# Minibinder variants against a CsoR domain

The target is a copper-sensing transcriptional repressor CsoR domain protein from Actinomycetes: MTTRKQVVNRLKRARGQLDSLIDHIESGDANCRDVLIQFAAVNSAMKRASYLAVATIMSQCAIEDADHENDDALAPEAVESLVKTGSMTLDELEELFLRLA

The starting design is a 94-residue minibinder: SEPIENVKRLIEKAKRDRAKALATGNLRFAFQTLAASFVEIFEAEEEAAQEIEALPHGSPEQDRRARELAEAEQAFVEFVAKALKQLKELKRRQ

Predicted structure:
């Protein structure tokens, strides 16, 4: 199973949990404990999906600060890549990782 | 549990790998080392989470292991944040 498929599967799991929470609230018979537990599960699923996406991007995305040569012609184009060719700076990666944490 | 202990073990390995990579002065190698560690530890965390999900829902054992895993996950987040700061410092020296 590829890392792209793993990210998509995590997102589908979170979507299913969110759909279940929506249905539970719409039913009108959800209790407060169960609703808050379901919210926590959705948040946890999204957080783990985002960390997997970070891990996948770190393995696939060119980091401009780590590669000071402009090498766009050699950017990876793996079939199962999560993203198209691209790059980011270490500052951008740190900022975004901390926002997801 | 063995999966949670594996997470802790891999975090300690990542600290050693980071130290070795930073000592080379090679920014690309140090970043690639961090990326590999991140993938490895995340996969171990997923295995631990799956083991916990298999326990009886709401059980004291499930709750205890979930807290232990959360502590390991927080330690890993702090490790990654520190490692990124160290990579920025290495870049500044070049």
């Amino acid at each position: 199973m590829t890392t792209r498929k793993q990210v998509v599967n995590r997102l589908k799991r979170a979507r299913g949990q969110l759909d279940s929470l929506i249905d539970h609230i719409e039913s009108g018979d959800a209790n407060c404990r169960d609703v808050l537990i379901q919210f926590a599960a959705v948040n946890s699923a999204m957080k783990r999906a985002s960390y997997l996406a970070v891990a996948t991007i770190m393995s696939q995305c060119a980091i401009e600060d780590a590669d000071h040569e402009n090498d766009d012609a050699l950017a990876p184009e793996a079939v199962e890549s999560l993203v198209k060719t691209g790059s980011m700076t270490l500052d951008e990666l740190e900022e975004l990782f901390l926002r997801l944490a | 549990s063995e999966p949670i202990e594996n997470v802790k073990r891999l975090i300690e390995k990542a600290k050693r790998d980071r130290a070795k990579a930073l000592a080379t002065g090679n920014l690309r190698f140090a970043f690639q080392t961090l990326a590999a560690s991140f993938v490895e530890i995340f996969e171990a965390e997923e295995e631990a989470a799956q083991e916990i999900e298999a326990l009886p829902h709401g059980s004291p054992e499930q709750d205890r292991r979930a807290r232990e895993l959360a502590e390991a996950e927080q330690a890993f987040v702090e490790f990654v944040a520190k490692a990124l700061k160290q990579l920025k410092e290495l870049k500044r020296r070049q």

The site is mostly helical. Target residues Y51, L52, V54, A55, M58, I63, L90, L93 and F97 form a hydrophobic surface, bordered by basic R10, R13 and R48 and by acidic D65, D67, D91 and E94. The binder meets it with helices 2 and 3.

All structures and outcomes here are computational predictions, not laboratory measurements. Each variant is made from, and compared with, the best design so far, called the baseline.

## Helix 2 and the surface around target M58

R28K leaves predicted binding about the same. In the starting design, this helix 2 arginine forms a salt bridge with target D67, whereas the lysine only grazes target A66. That salt bridge therefore seems dispensable, and the baseline keeps R28.

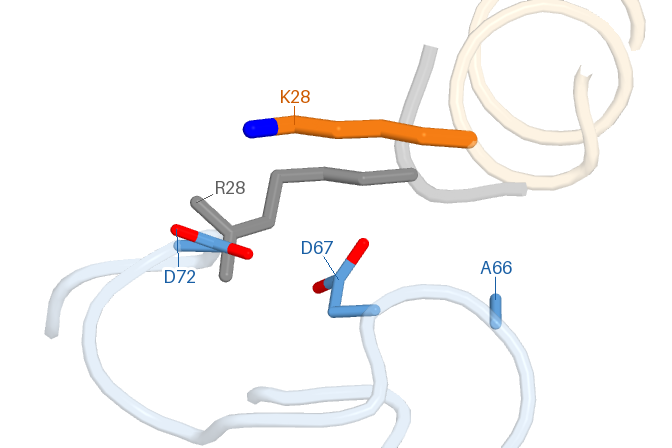
R28K is shown with the old side chain in gray, the new one in orange, and target A66, D67 and D72 in blue. Only one of the repeated predictions is pictured each time, with dashes for its possible hydrogen bonds; the text goes by what most predictions agree on, which may be fewer bonds.

The variant with F31P and L34M is predicted to bind more weakly and is set aside. Binder F31 normally nestles among target M58, I63, L90 and L93, with L34 also against M58. The variant cannot be placed reliably, so its contacts are unknown. Proline may disrupt helix 2, but its effect cannot be separated from that of L34M.

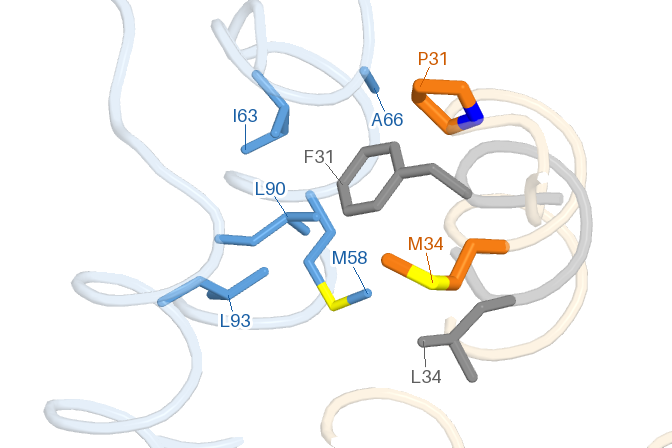
F31P and L34M are laid onto the earlier design's pose, beside target M58, I63, L90 and L93.

Combining F31I with K85R makes no appreciable difference to predicted binding, and neither is kept. The smaller isoleucine retains only target I63, while position 85 on helix 3 skims target E94 with either side chain. Binder V77 also gains a contact with target A101. An aromatic ring at 31 does not appear essential.

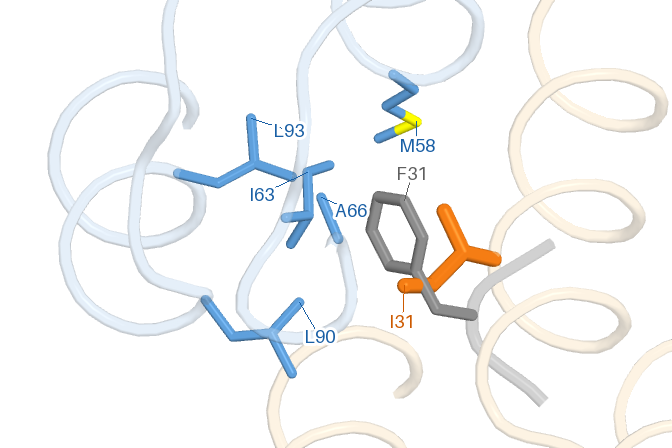
F31I is shown with target M58, I63, A66, L90 and L93.

With F38M, the design is predicted to bind far more tightly, and it becomes the baseline. The helix 2 phenylalanine lies against target V54, A55, M58 and F97, while methionine touches just A55 and M58. New contacts appear farther along the helix: binder F42 makes a backbone hydrogen bond with target R10, and binder E43 and A49 reach target Q6 and R48, respectively. A plausible reading is that the flexible side chain lets the helix settle better than the rigid ring does.

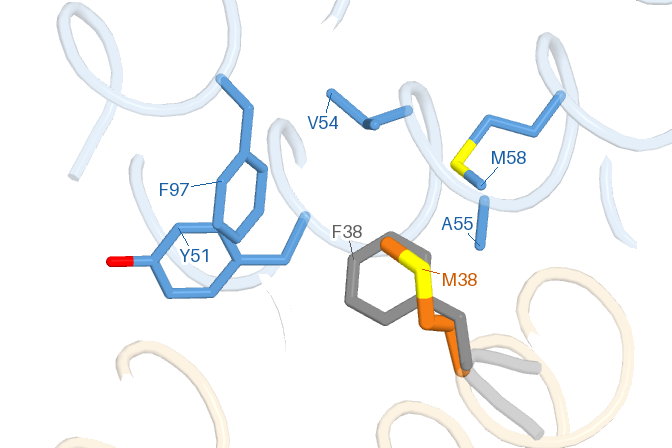
F38M is shown among target Y51, V54, A55, M58 and F97.

A35S together with V77Y is predicted to bind more weakly, so both are dropped. Serine on helix 2 keeps the contact with target M58 and adds a hydrogen bond to the backbone of target A55. On helix 3, tyrosine stays against target Y51 but trades F97 for K47. Binder E46 also loses its contact with target R10 and its salt bridge to R48. Either a polar group on the hydrophobic surface or the added bulk could be responsible.

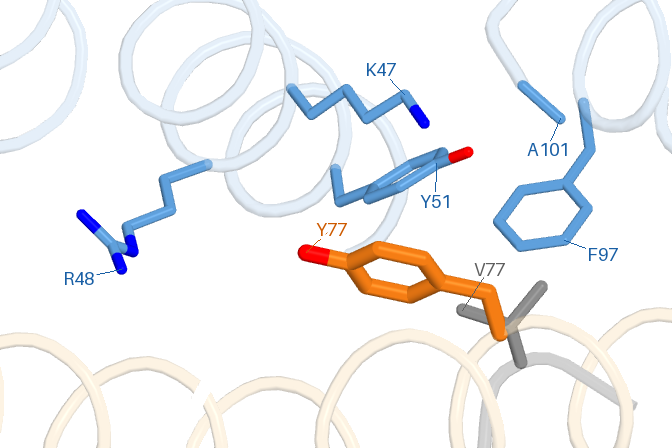
V77Y is shown with target K47, R48, Y51, F97 and A101.

## The charged borders and the binder's loop

The E45K variant is predicted to bind far more weakly and is not carried forward. Glutamate at this helix 2 position rests against target R48, but lysine leaves it and only brushes target Y51. The backbone hydrogen bond between binder F42 and target R10 also disappears. Repulsion between the new positive charge and the target's arginines is a likely cause.

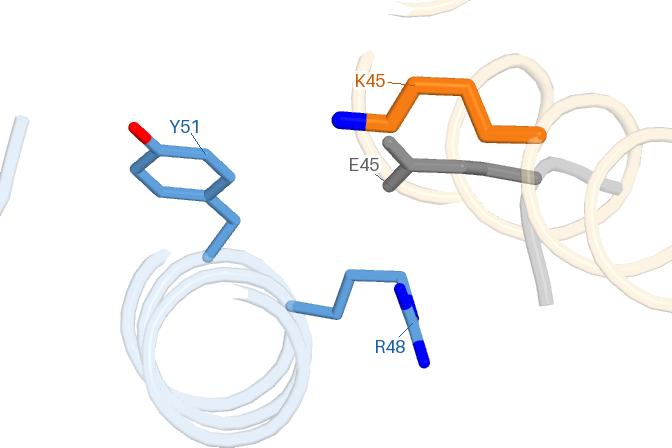
E45K is shown beside target R48 and Y51.

With K85M and K88Q on helix 3, the design is predicted to bind far more weakly, so both lysines stay. Binder K88 lies against target L90 and forms salt bridges with D91 and E94, whereas glutamine touches target L98 instead. Position 85 loses its marginal contact with target E94. The whole pose shifts, taking binder L34 and M38 off target M58. The lost salt bridges are the likelier explanation, although neither mutation is tested alone.

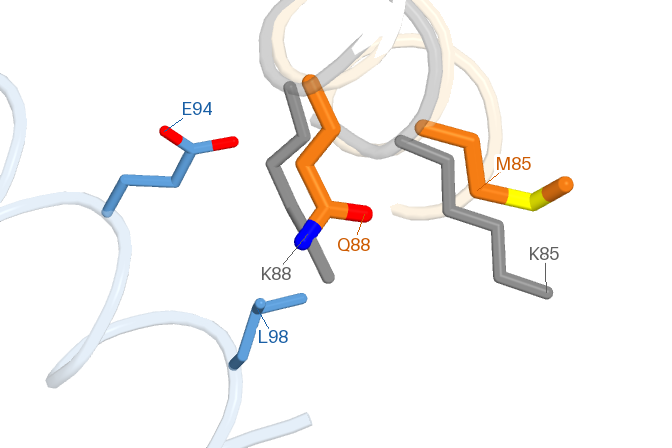
K88Q and K85M are shown near target E94 and L98, with the old binder laid onto the new pose.

E45M and H57L give a variant that is predicted to bind more tightly, and both join F38M in the baseline. Methionine maintains the contact with target R48 without carrying a charge. In the binder's loop, H57 has no stable partner, but leucine reaches target D34, I37 and Q38. Extending the interface with a nonpolar side chain plausibly helps, though the gain belongs to the pair.

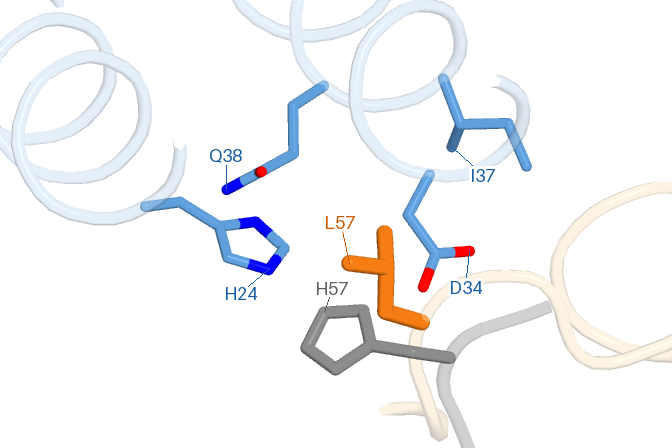
H57L is shown with target H24, D34, I37 and Q38, with the old binder laid onto the new pose.

## Along the faces of helices 2 and 3

F42W is predicted to bind about as tightly as the baseline and is not adopted. Tryptophan keeps the phenylalanine's contacts with target R10, R48 and L52 and adds a hydrogen bond to the R48 backbone. Neither the larger ring nor that bond brings an evident advantage at this helix 2 position.

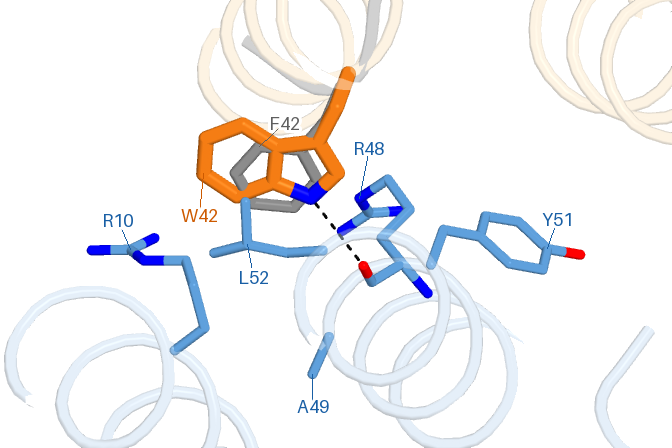
F42W is shown among target R10, R48, A49, Y51 and L52.

Predicted binding also holds steady with L84F. Leucine on helix 3 already covers target L93, E94 and F97, and phenylalanine extends to M58 as well. The site seems to have room for a ring without needing one, and L84 stays.

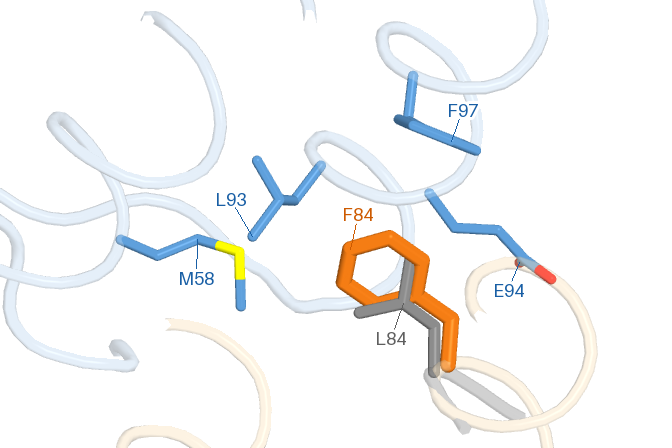
L84F is shown against target M58, L93, E94 and F97.

D63A has essentially no effect on predicted binding, leaving the baseline as it is. This helix 3 aspartate makes only glancing contact with target R33, and alanine has no consistent partner, which suggests a peripheral position.

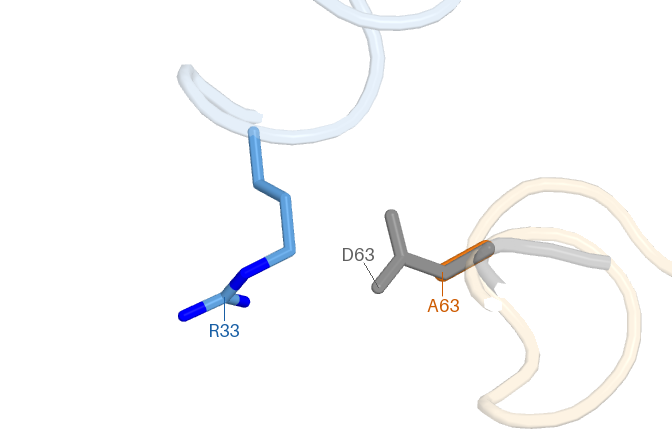
D63A is shown near target R33.

The variant carrying F31Y and M45R is predicted to bind far more weakly and is discarded. Tyrosine keeps target M58, I63 and L90, loses L93, and forms a hydrogen bond to the M58 backbone. Arginine still lies against target R48, but binder E73 loses its salt bridge to that residue while binder E53 gains one. As with E45K, a positive charge beside R48 is suspect, although the tyrosine hydroxyl may also carry a cost.

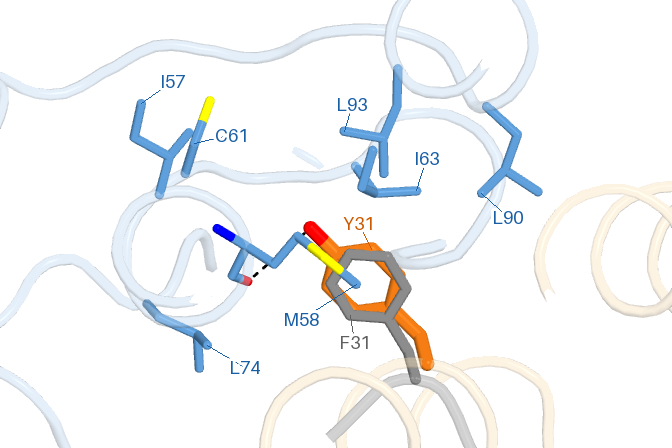
F31Y is shown with target residues including M58, I63, L90 and L93.

With F31I and F42I, the design is predicted to bind more tightly, and both mutations enter the baseline. Binder I31 holds target M58 and I63 but gives up L90 and L93. Position 42 moves off target R10 and R48 to sit on Y51 and L52, a reasonable match for a branched nonpolar side chain. The earlier neutral result for F31I with K85R hints at a role for F42I, but that comparison uses a different baseline and isolates neither mutation.

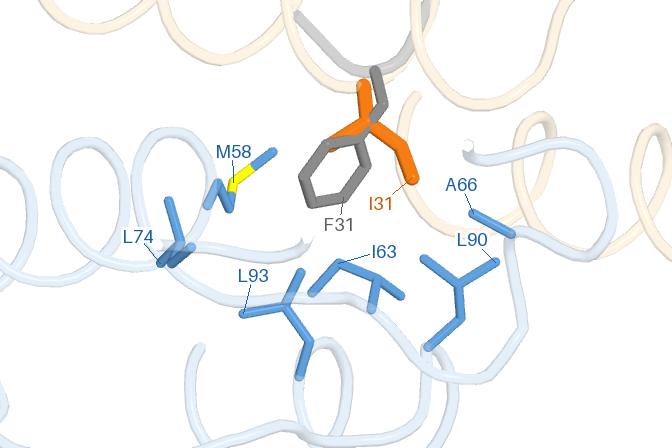
F31I is shown among target M58, I63, A66, L74, L90 and L93.

## The polar rim and neighboring positions

E46D leaves predicted binding level with the baseline, which keeps E46. This helix 2 glutamate touches target R10 and forms salt bridges with R13 and R48, while the shorter aspartate pairs with R10 and R48. The arginine cluster apparently offers partners for either acid.

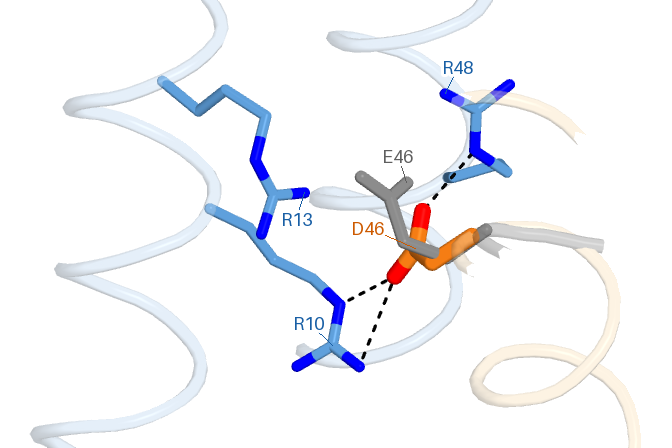
E46D is shown with target R10, R13 and R48.

Together, E73P and L87I on helix 3 produce no clear change in predicted binding and are not retained. Proline removes the glutamate's hydrogen bond to target S44 and its salt bridge to R48, while isoleucine preserves the contact with target L90. New contacts, such as binder F76 on target F97, may compensate, but they do not fully explain why a helical proline is tolerated.

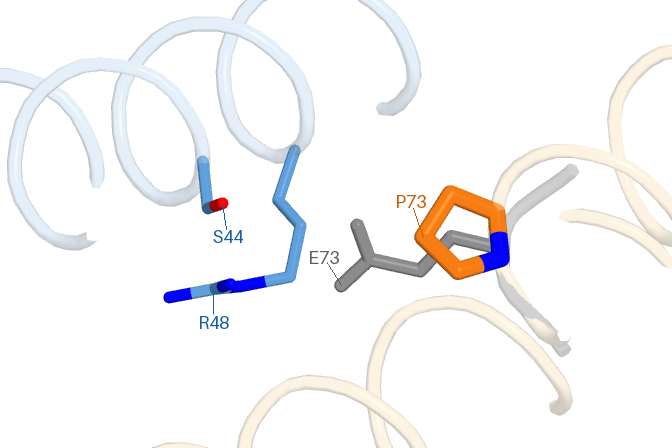
E73P is shown beside target S44 and R48.

The Q32K and Q50M variant is predicted to bind much like the baseline, and both helix 2 glutamines stay. At 32, the hydrogen bond moves from the backbone of target M58 to that of S59. At 50, methionine leans on target R13 as glutamine does. Both look like exchanges of comparable contacts.

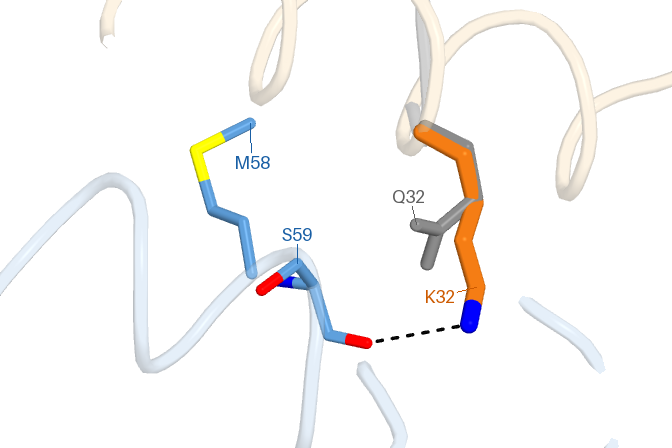
Q32K is shown with target M58 and S59.

Pairing Q50D with L84Y again leaves predicted binding about unchanged, and neither is kept. Aspartate turns the contact with target R13 into a salt bridge, and tyrosine adds target M58 to the leucine's partners L93, E94 and F97. Binder R28 gains hydrogen bonds to the target backbone, while binder M38 loses target V54. The contacts do not show why these additions yield no net gain.

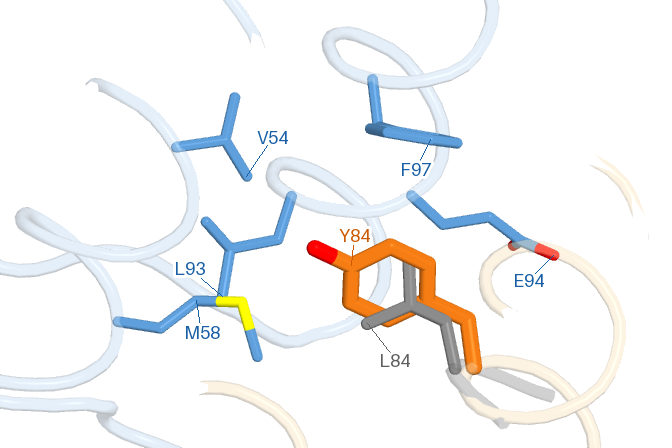
L84Y is shown among target V54, M58, L93, E94 and F97.

E73Q with K85R is predicted to bind about as tightly as the baseline and does not replace it. Glutamine keeps the hydrogen bond to target S44, exchanges the R48 salt bridge for a hydrogen bond, and touches target Y51. Position 85 remains at the fringe of target E94. As with E73P, a negative charge at 73 appears optional.

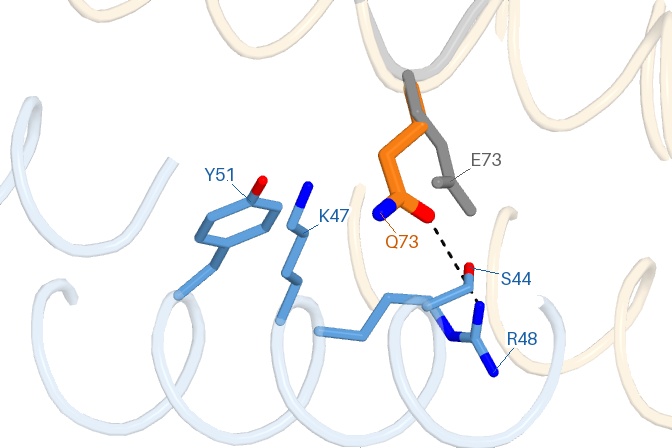
E73Q is shown with target S44, K47, R48 and Y51.

## The whole interface

The best design overall carries F31I, F38M, F42I, E45M and H57L. Its modelled interface is confident, and it is predicted to bind far more tightly than the start.

Its sequence is: SEPIENVKRLIEKAKRDRAKALATGNLRFAIQTLAASMVEIIEAMEEAAQEIEALPLGSPEQDRRARELAEAEQAFVEFVAKALKQLKELKRRQ

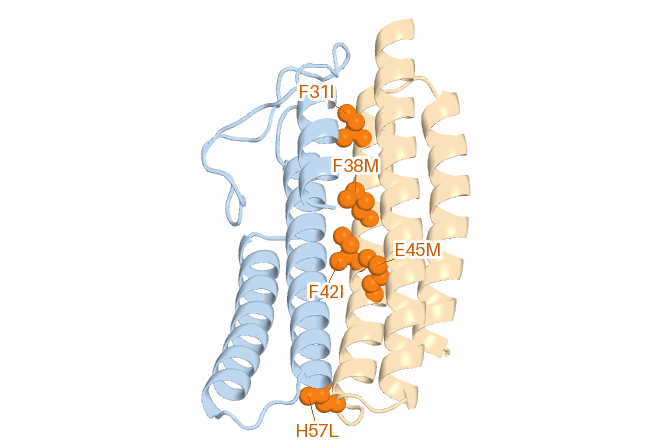
The final complex is shown with the target in pale blue, the binder in pale orange, and side chains that differ from the start as orange spheres.

Against this target, the predictions favor nonaromatic hydrophobic side chains along helix 2: binder I31, L34 and A35 around target M58, M38 on target V54 and A55, and I42 on target Y51 and L52. Methionine at 38 has the clearest support, since its large gain comes from a single mutation. Binder V77, V80, L84 and L87 on helix 3 cover the surface formed by target L90, L93 and F97. Leucine at binder position 57, favored together with M45, extends the interface to target I37.

At the borders, the favored designs keep an acid at binder position 46 for the target's arginines, methionine at 45 beside target R48, and lysine at 88 for target D91 and E94. The substitutions tried at binder positions 28, 32, 50, 63 and 73 make little predicted difference, as do tryptophan at 42 and aromatic rings at 84.

The predictions most clearly disfavor a positive charge at binder position 45. With less certainty, because each comes with a second mutation, they also argue against losing K88 and against placing proline or tyrosine at 31, methionine at 34 or 85, serine at 35, or tyrosine at 77.